Scientist: The target is the HTH iclR-type domain of the ergochrome gene cluster transcriptional coactivator CPUR_05432 from Claviceps purpurea: IAIQCEMLGSIQWLGEFQILACIPLSQEVPIQDVANLSNVPEQQLAQMIGLTARCGFLIEPRRGYVAHTPL

The starting nanobody, numbered sequentially, is: DVQLVESGGGLVQPGGSLRLSCAASGRTLDFLLMGWFRQAPGKEREFIGAINVETGVPYYALSEKGRFTISRDNSKNTLYLQMNSLRPEDTAVYYCAASSSLKMRRGEDADYWGQGTLVTVSS

Modelled complex:
């Protein structure tokens, strides 16, 4: 139950800043580029991506990059 | 060579609507983003939004929802900007841009630019 509330907060944050819309489906992209496009501070975005990756919602395929979780 | 050509600009009365088009030709396969900018006289170029070429999902820099809509016709490599409830402050030259990366929000970062189409909102 507590995990569900935490996931809802993470989804709300991603939706508020439109982060998922910035990330292509077919490739990894630099976190810096996502931050610049979405106008979110890079350090804050990197923290959120790191937390989201632990939940399996996004992945960090290599340092400084983000991608959607593959099926 | 890549070429972006905007069309649909013109004179419109306040409260009116206008749909801009941007036809892309040439080597367009590497595009990751296509987007719209505008520049009013004496002001800096302003990012309006972009669309992910793969998903068709738009991203808007402006927080004003409901007035502007970005869409794309994948089969024609044509980007659209639907503008509703136009106001005199929307008067500007509107530019189409494309990029092979996510570098677009700061205008210098886009790879390709159109020549622009003038939109004038005036009674």
């Amino acid at each position: 139950i507590a995990i569900q509330c935490e996931m809802l907060g993470s989804i709300q944050w991603l939706g508020e800043f439109q982060i998922l819309a910035c990330i292509p489906l077919s490739q990894e992209v630099p976190i810096q580029d996502v931050a610049n496009l979405s106008n979110v501070p890079e350090q804050q975005l990197a923290q959120m991506i790191g937390l989201t990756a632990r939940c399996g919602f996004l992945i960090e395929p290599r340092r400084g990059y983000v991608a959607h979780t593959p099926l | 060579d890549v070429q972006l050509v905007e069309s649909g600009g013109g004179l419109v009365q306040p409260g009116g609507s206008l749909r801009l088009s941007c036809a892309a030709s040439g080597r367009t396969l590497d595009f990751l983003l296509m987007g719209w900018f505008r520049q009013a006289p004496g002001k800096e170029r302003e990012f309006i939004g972009a669309i992910n070429v793969e998903t068709g999902v738009p991203y808007y820099a402006l927080s004003e929802k409901g007035r502007f809509t970005i869409s794309r016709d994948n089969s024609k490599n044509t980007l659209y900007l639907q503008m509703n409830s136009l106001r005199p402050e929307d008067t500007a030259v509107y530019y189409c841009a494309a990029s092979s990366s996510l570098k677009m929000r700061r205008g210098e970062d886009a790879d390709y630019w159109g020549q622009g189409t003038l939109v004038t909102v005036s009674s």

All structures and outcomes here are computed predictions, unconfirmed by measurement.

Rate the binder mutations N52->F/K103->H as positive, negative or null for affinity.

Colleague: Negative, most likely. The positions lie in CDR2 and CDR3, respectively. Neither this design nor the start docks convincingly, so contacts can't explain the decline. We keep the starting sequence.

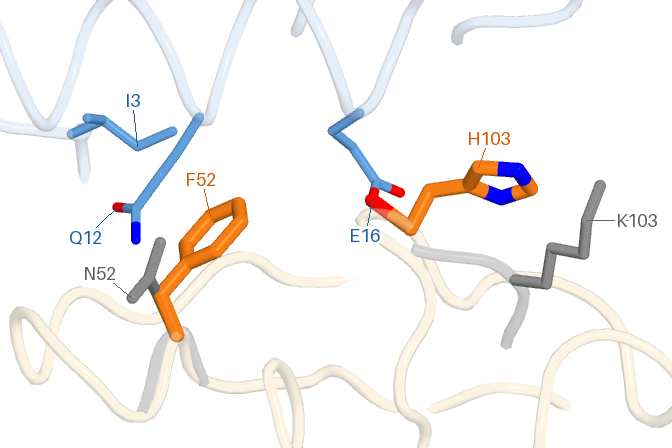
N52->F/K103->H, with the old binder overlaid on the new pose, old side chains gray, new ones orange and target I3, Q12 and E16 blue. Dashes in these pictures mark polar contacts in a single prediction; only those that persist from model to model count as bonds in the text.

Scientist: How does M104->L/R105->K, in CDR3, alter recognition of the target?

Colleague: Predicted recognition improves slightly, making this the best design so far. A credible pose appears: K105 rests against target N36 and L37 and hydrogen-bonds to N39 and the N36 backbone. Binder L104 makes no lasting contact, though either mutation could be responsible.

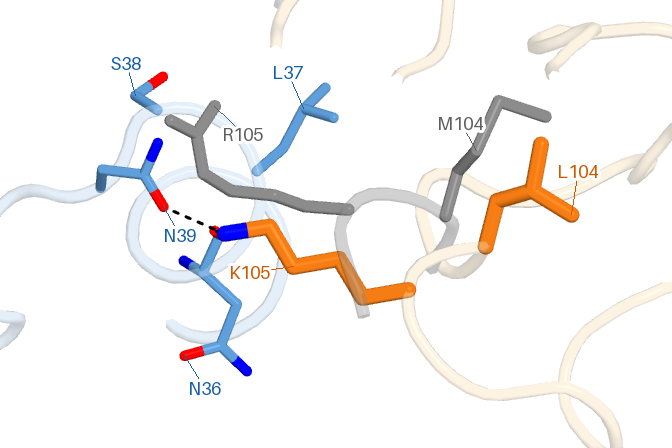
M104->L/R105->K with target N36, L37, S38 and N39.

Scientist: What does N52->V/T55->S, in CDR2, do to affinity?

Colleague: It raises predicted affinity, and both mutations carry forward. N52 hydrogen-bonds to the backbone of target A21 and C22, whereas valine only grazes those residues and L37. Serine preserves threonine's packing and backbone hydrogen bond at target A21. A small nonpolar residue may suit this hydrophobic patch, but the two effects aren't separated.

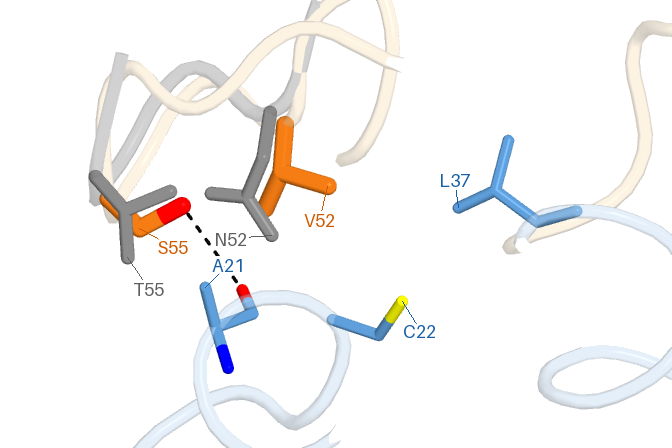
N52->V/T55->S with target A21, C22 and L37.

Scientist: Say what E54->M, also in CDR2, does to the interaction.

Colleague: It loosens the modelled interaction, so E54 stays. Glutamate lies against target P24 and L25 and hydrogen-bonds to the L25 backbone. Methionine retains only the L25 packing, suggesting that the polar anchor matters. Elsewhere, binder Y59 loses its packing with target Q18, and binder K103 its salt bridge with target D33.

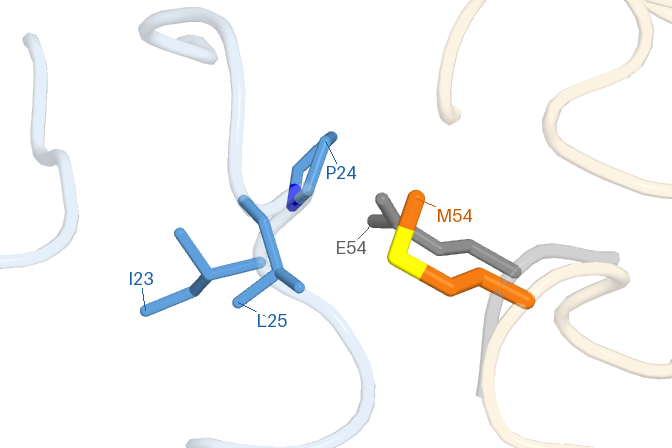
E54->M with target I23, P24 and L25.

Scientist: Is L102->Y, in CDR3, positive, negative or null for affinity?

Colleague: Strongly negative, by prediction. Leucine makes a hydrophobic contact with target V29; with tyrosine, the binder has no reliable placement. The larger, polar-tipped ring may not fit there. We keep L102.

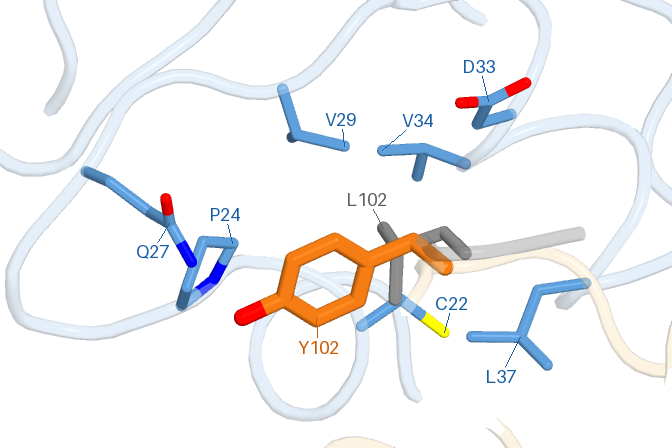
L102->Y with surrounding target residues, including P24, V29 and L37.

Scientist: How does L29->F/D109->E affect the binder's recognition of the target?

Colleague: Predicted recognition is essentially unchanged. Neither position, in CDR1 and CDR3 respectively, engages the target consistently before or after, which probably explains why. Neither mutation is adopted here.

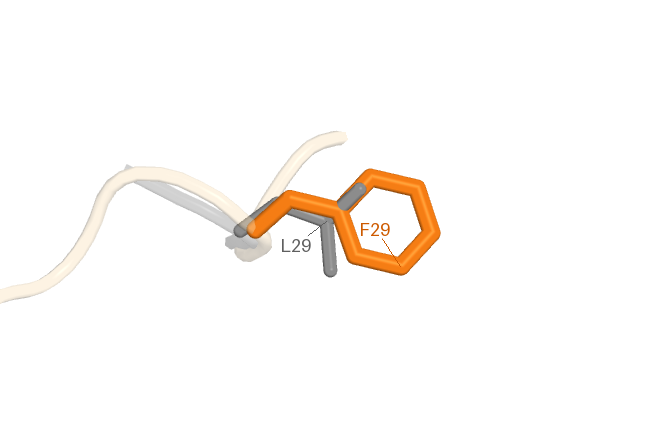
L29->F, with no target residue near enough to draw.

Scientist: What happens to affinity with E54->I/S55->I in CDR2?

Colleague: Computed affinity falls sharply, and we drop the pair. The binder no longer settles into a credible pose. Isoleucine side chains cannot form the hydrogen bonds that E54 and S55 make to the target backbone at L25 and A21. That is a plausible cause, though we can't apportion it between them.

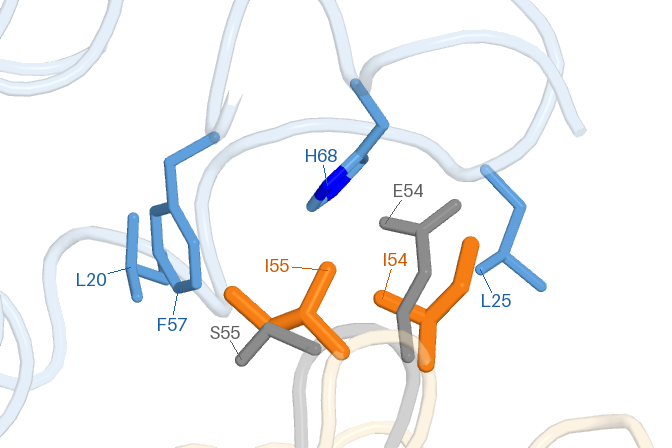
E54->I/S55->I, with the old binder overlaid on the new pose, and target L20, L25, F57 and H68.

Scientist: Tell me what K103->R, in CDR3, does to the interaction.

Colleague: It tightens the predicted interaction slightly and joins the best design so far. Both side chains touch target D33 and form a salt bridge with it. Arginine's broad guanidinium group may meet the carboxylate more favorably, but the contacts alone don't distinguish them.

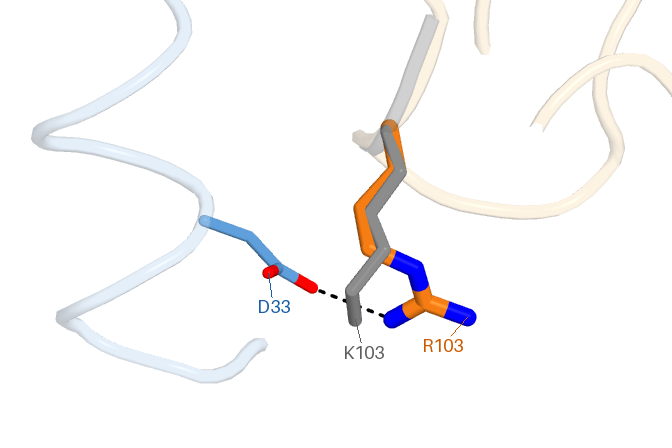
K103->R with target D33.

Scientist: How would you rate D109->E alone for affinity?

Colleague: Null, according to the prediction, so D109 stays. Neither acid holds a contact with the target from this CDR3 position. The salt bridge between binder R103 and target D33 disappears without evident cost.

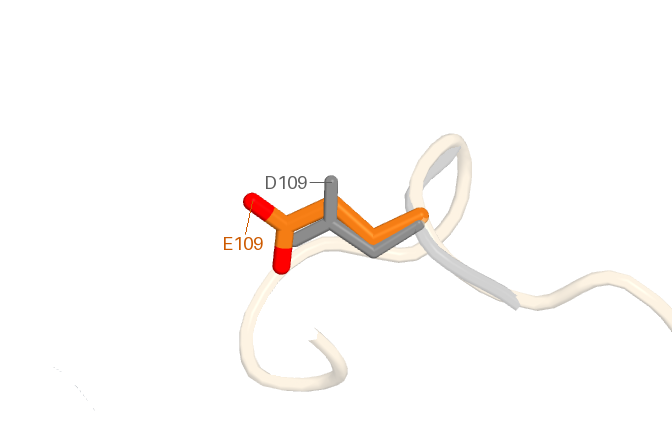
D109->E, with no target residue within drawing range.

Scientist: How do the binder mutations L29->S/P58->T alter recognition?

Colleague: Modelled recognition stays about the same, and neither is kept. Position 29 remains uninvolved, while threonine in CDR2 gives up proline's faint touch on target Q18. Binder V52 gains packing against target C22, and binder K105 a hydrogen bond to the target's L37 backbone, without a net benefit.

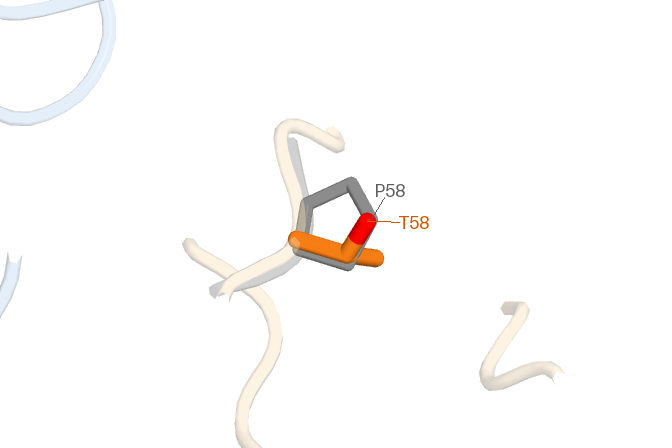
P58->T, with no target residue close enough to show.

Scientist: What does S100->R/K105->R, in CDR3, do to affinity?

Colleague: Nothing meaningful; expected affinity holds steady, so we leave both out. Position 100 has no persistent target contact either way. R105 reproduces lysine's contacts with target N36, L37 and N39 and adds a hydrogen bond to the L37 backbone. Meanwhile, binder R103 loses its salt bridge to target D33, perhaps offsetting that gain.

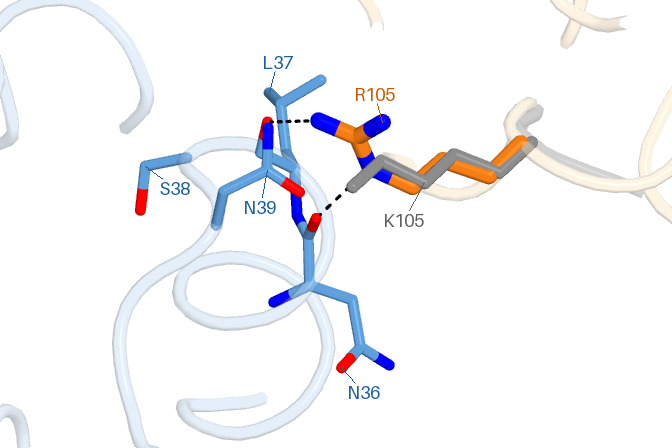
K105->R with target N36, L37, S38 and N39.

Scientist: Say what E54->F/K105->I, spanning CDR2 and CDR3, does to the interaction.

Colleague: It greatly loosens the predicted interaction, and no dependable pose remains. These hydrophobic side chains can't replace E54's hydrogen bond to target L25 or K105's to target N36 and N39. Either loss could contribute, and we retain E54 and K105.

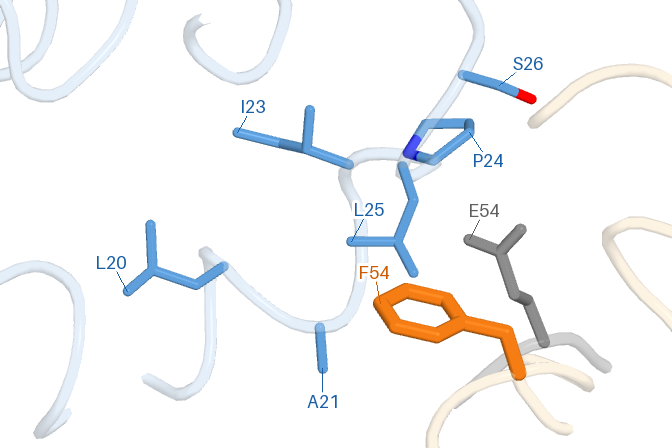
E54->F with nearby target residues, including A21, P24 and L25.

Scientist: Rate G107->P/D109->E, in CDR3, for affinity.

Colleague: Slightly positive in the prediction, so both enter the best design so far. Neither position steadily touches the target before or after, leaving the gain unexplained by contacts. Since D109->E alone is neutral, proline may be helping by stiffening the loop, although it isn't tested separately.

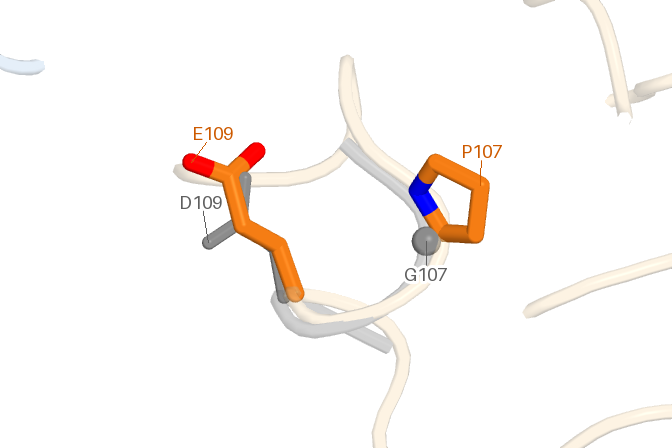
G107->P/D109->E, with no target residue near enough to appear.

Scientist: How does Y59->M, in CDR2, change recognition?

Colleague: Predicted recognition hardly changes, and Y59 stays. Methionine still packs against target Q18, C22 and L37, but lacks tyrosine's S38 contact and hydrogen bond to the Q18 backbone. Binder Y60 also loses its backbone hydrogen bond to target N39. In return, binder V52 meets target C22, and binder E54 hydrogen-bonds to target S26. Covering this patch may matter more than tyrosine's hydroxyl.

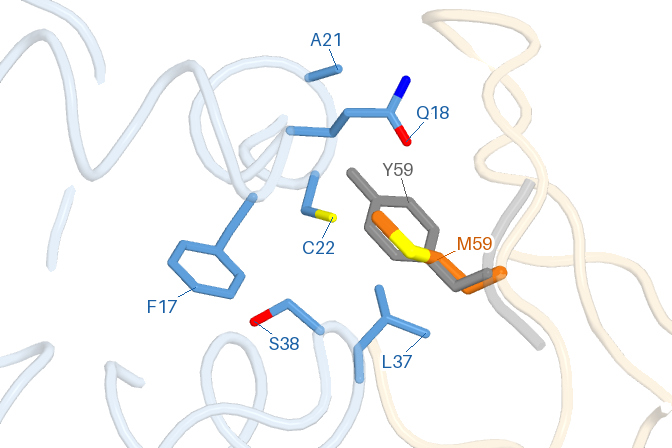
Y59->M with target F17, Q18, A21, C22, L37 and S38.

Scientist: Which design is best overall?

Colleague: The one carrying N52->V/T55->S/K103->R/M104->L/R105->K/G107->P/D109->E. It is predicted to be far better than the start, with moderate confidence in its interface: DVQLVESGGGLVQPGGSLRLSCAASGRTLDFLLMGWFRQAPGKEREFIGAIVVESGVPYYALSEKGRFTISRDNSKNTLYLQMNSLRPEDTAVYYCAASSSLRLKRPEEADYWGQGTLVTVSS

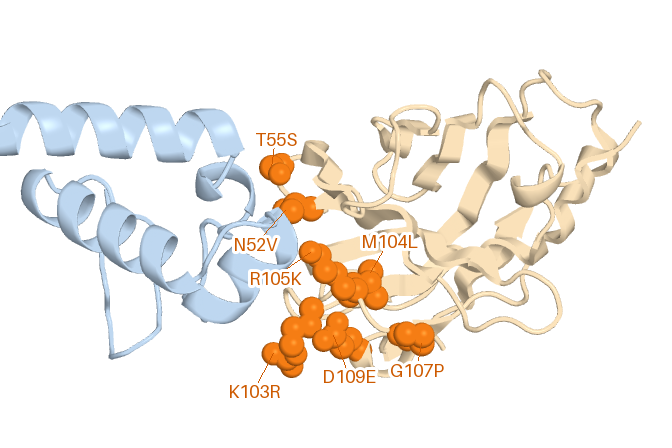
The final complex, with the target pale blue, the binder pale orange and side chains differing from the start as orange spheres.

Scientist: What does this target want from a binder?

Colleague: The predictions favor polar side chains that reach its backbone: glutamate at binder position 54 for target L25, a small hydroxyl residue at 55 for target A21, and lysine or arginine at 105 for target N36, with another hydrogen bond to N39. Arginine is slightly preferred to lysine at 103, beside target D33, though the final design shows only packing there.

They also favor nonpolar packing: leucine at 102 against target V29, and tyrosine or methionine at 59 across target Q18, C22 and L37. Binder L32, L33, V57, Y60 and L62 complete the interface, but their preferences are untested.

The predictions argue against tyrosine at 102, phenylalanine at 52 paired with histidine at 103, and hydrophobic replacements at 54, whether alone or combined with isoleucine at 55 or 105.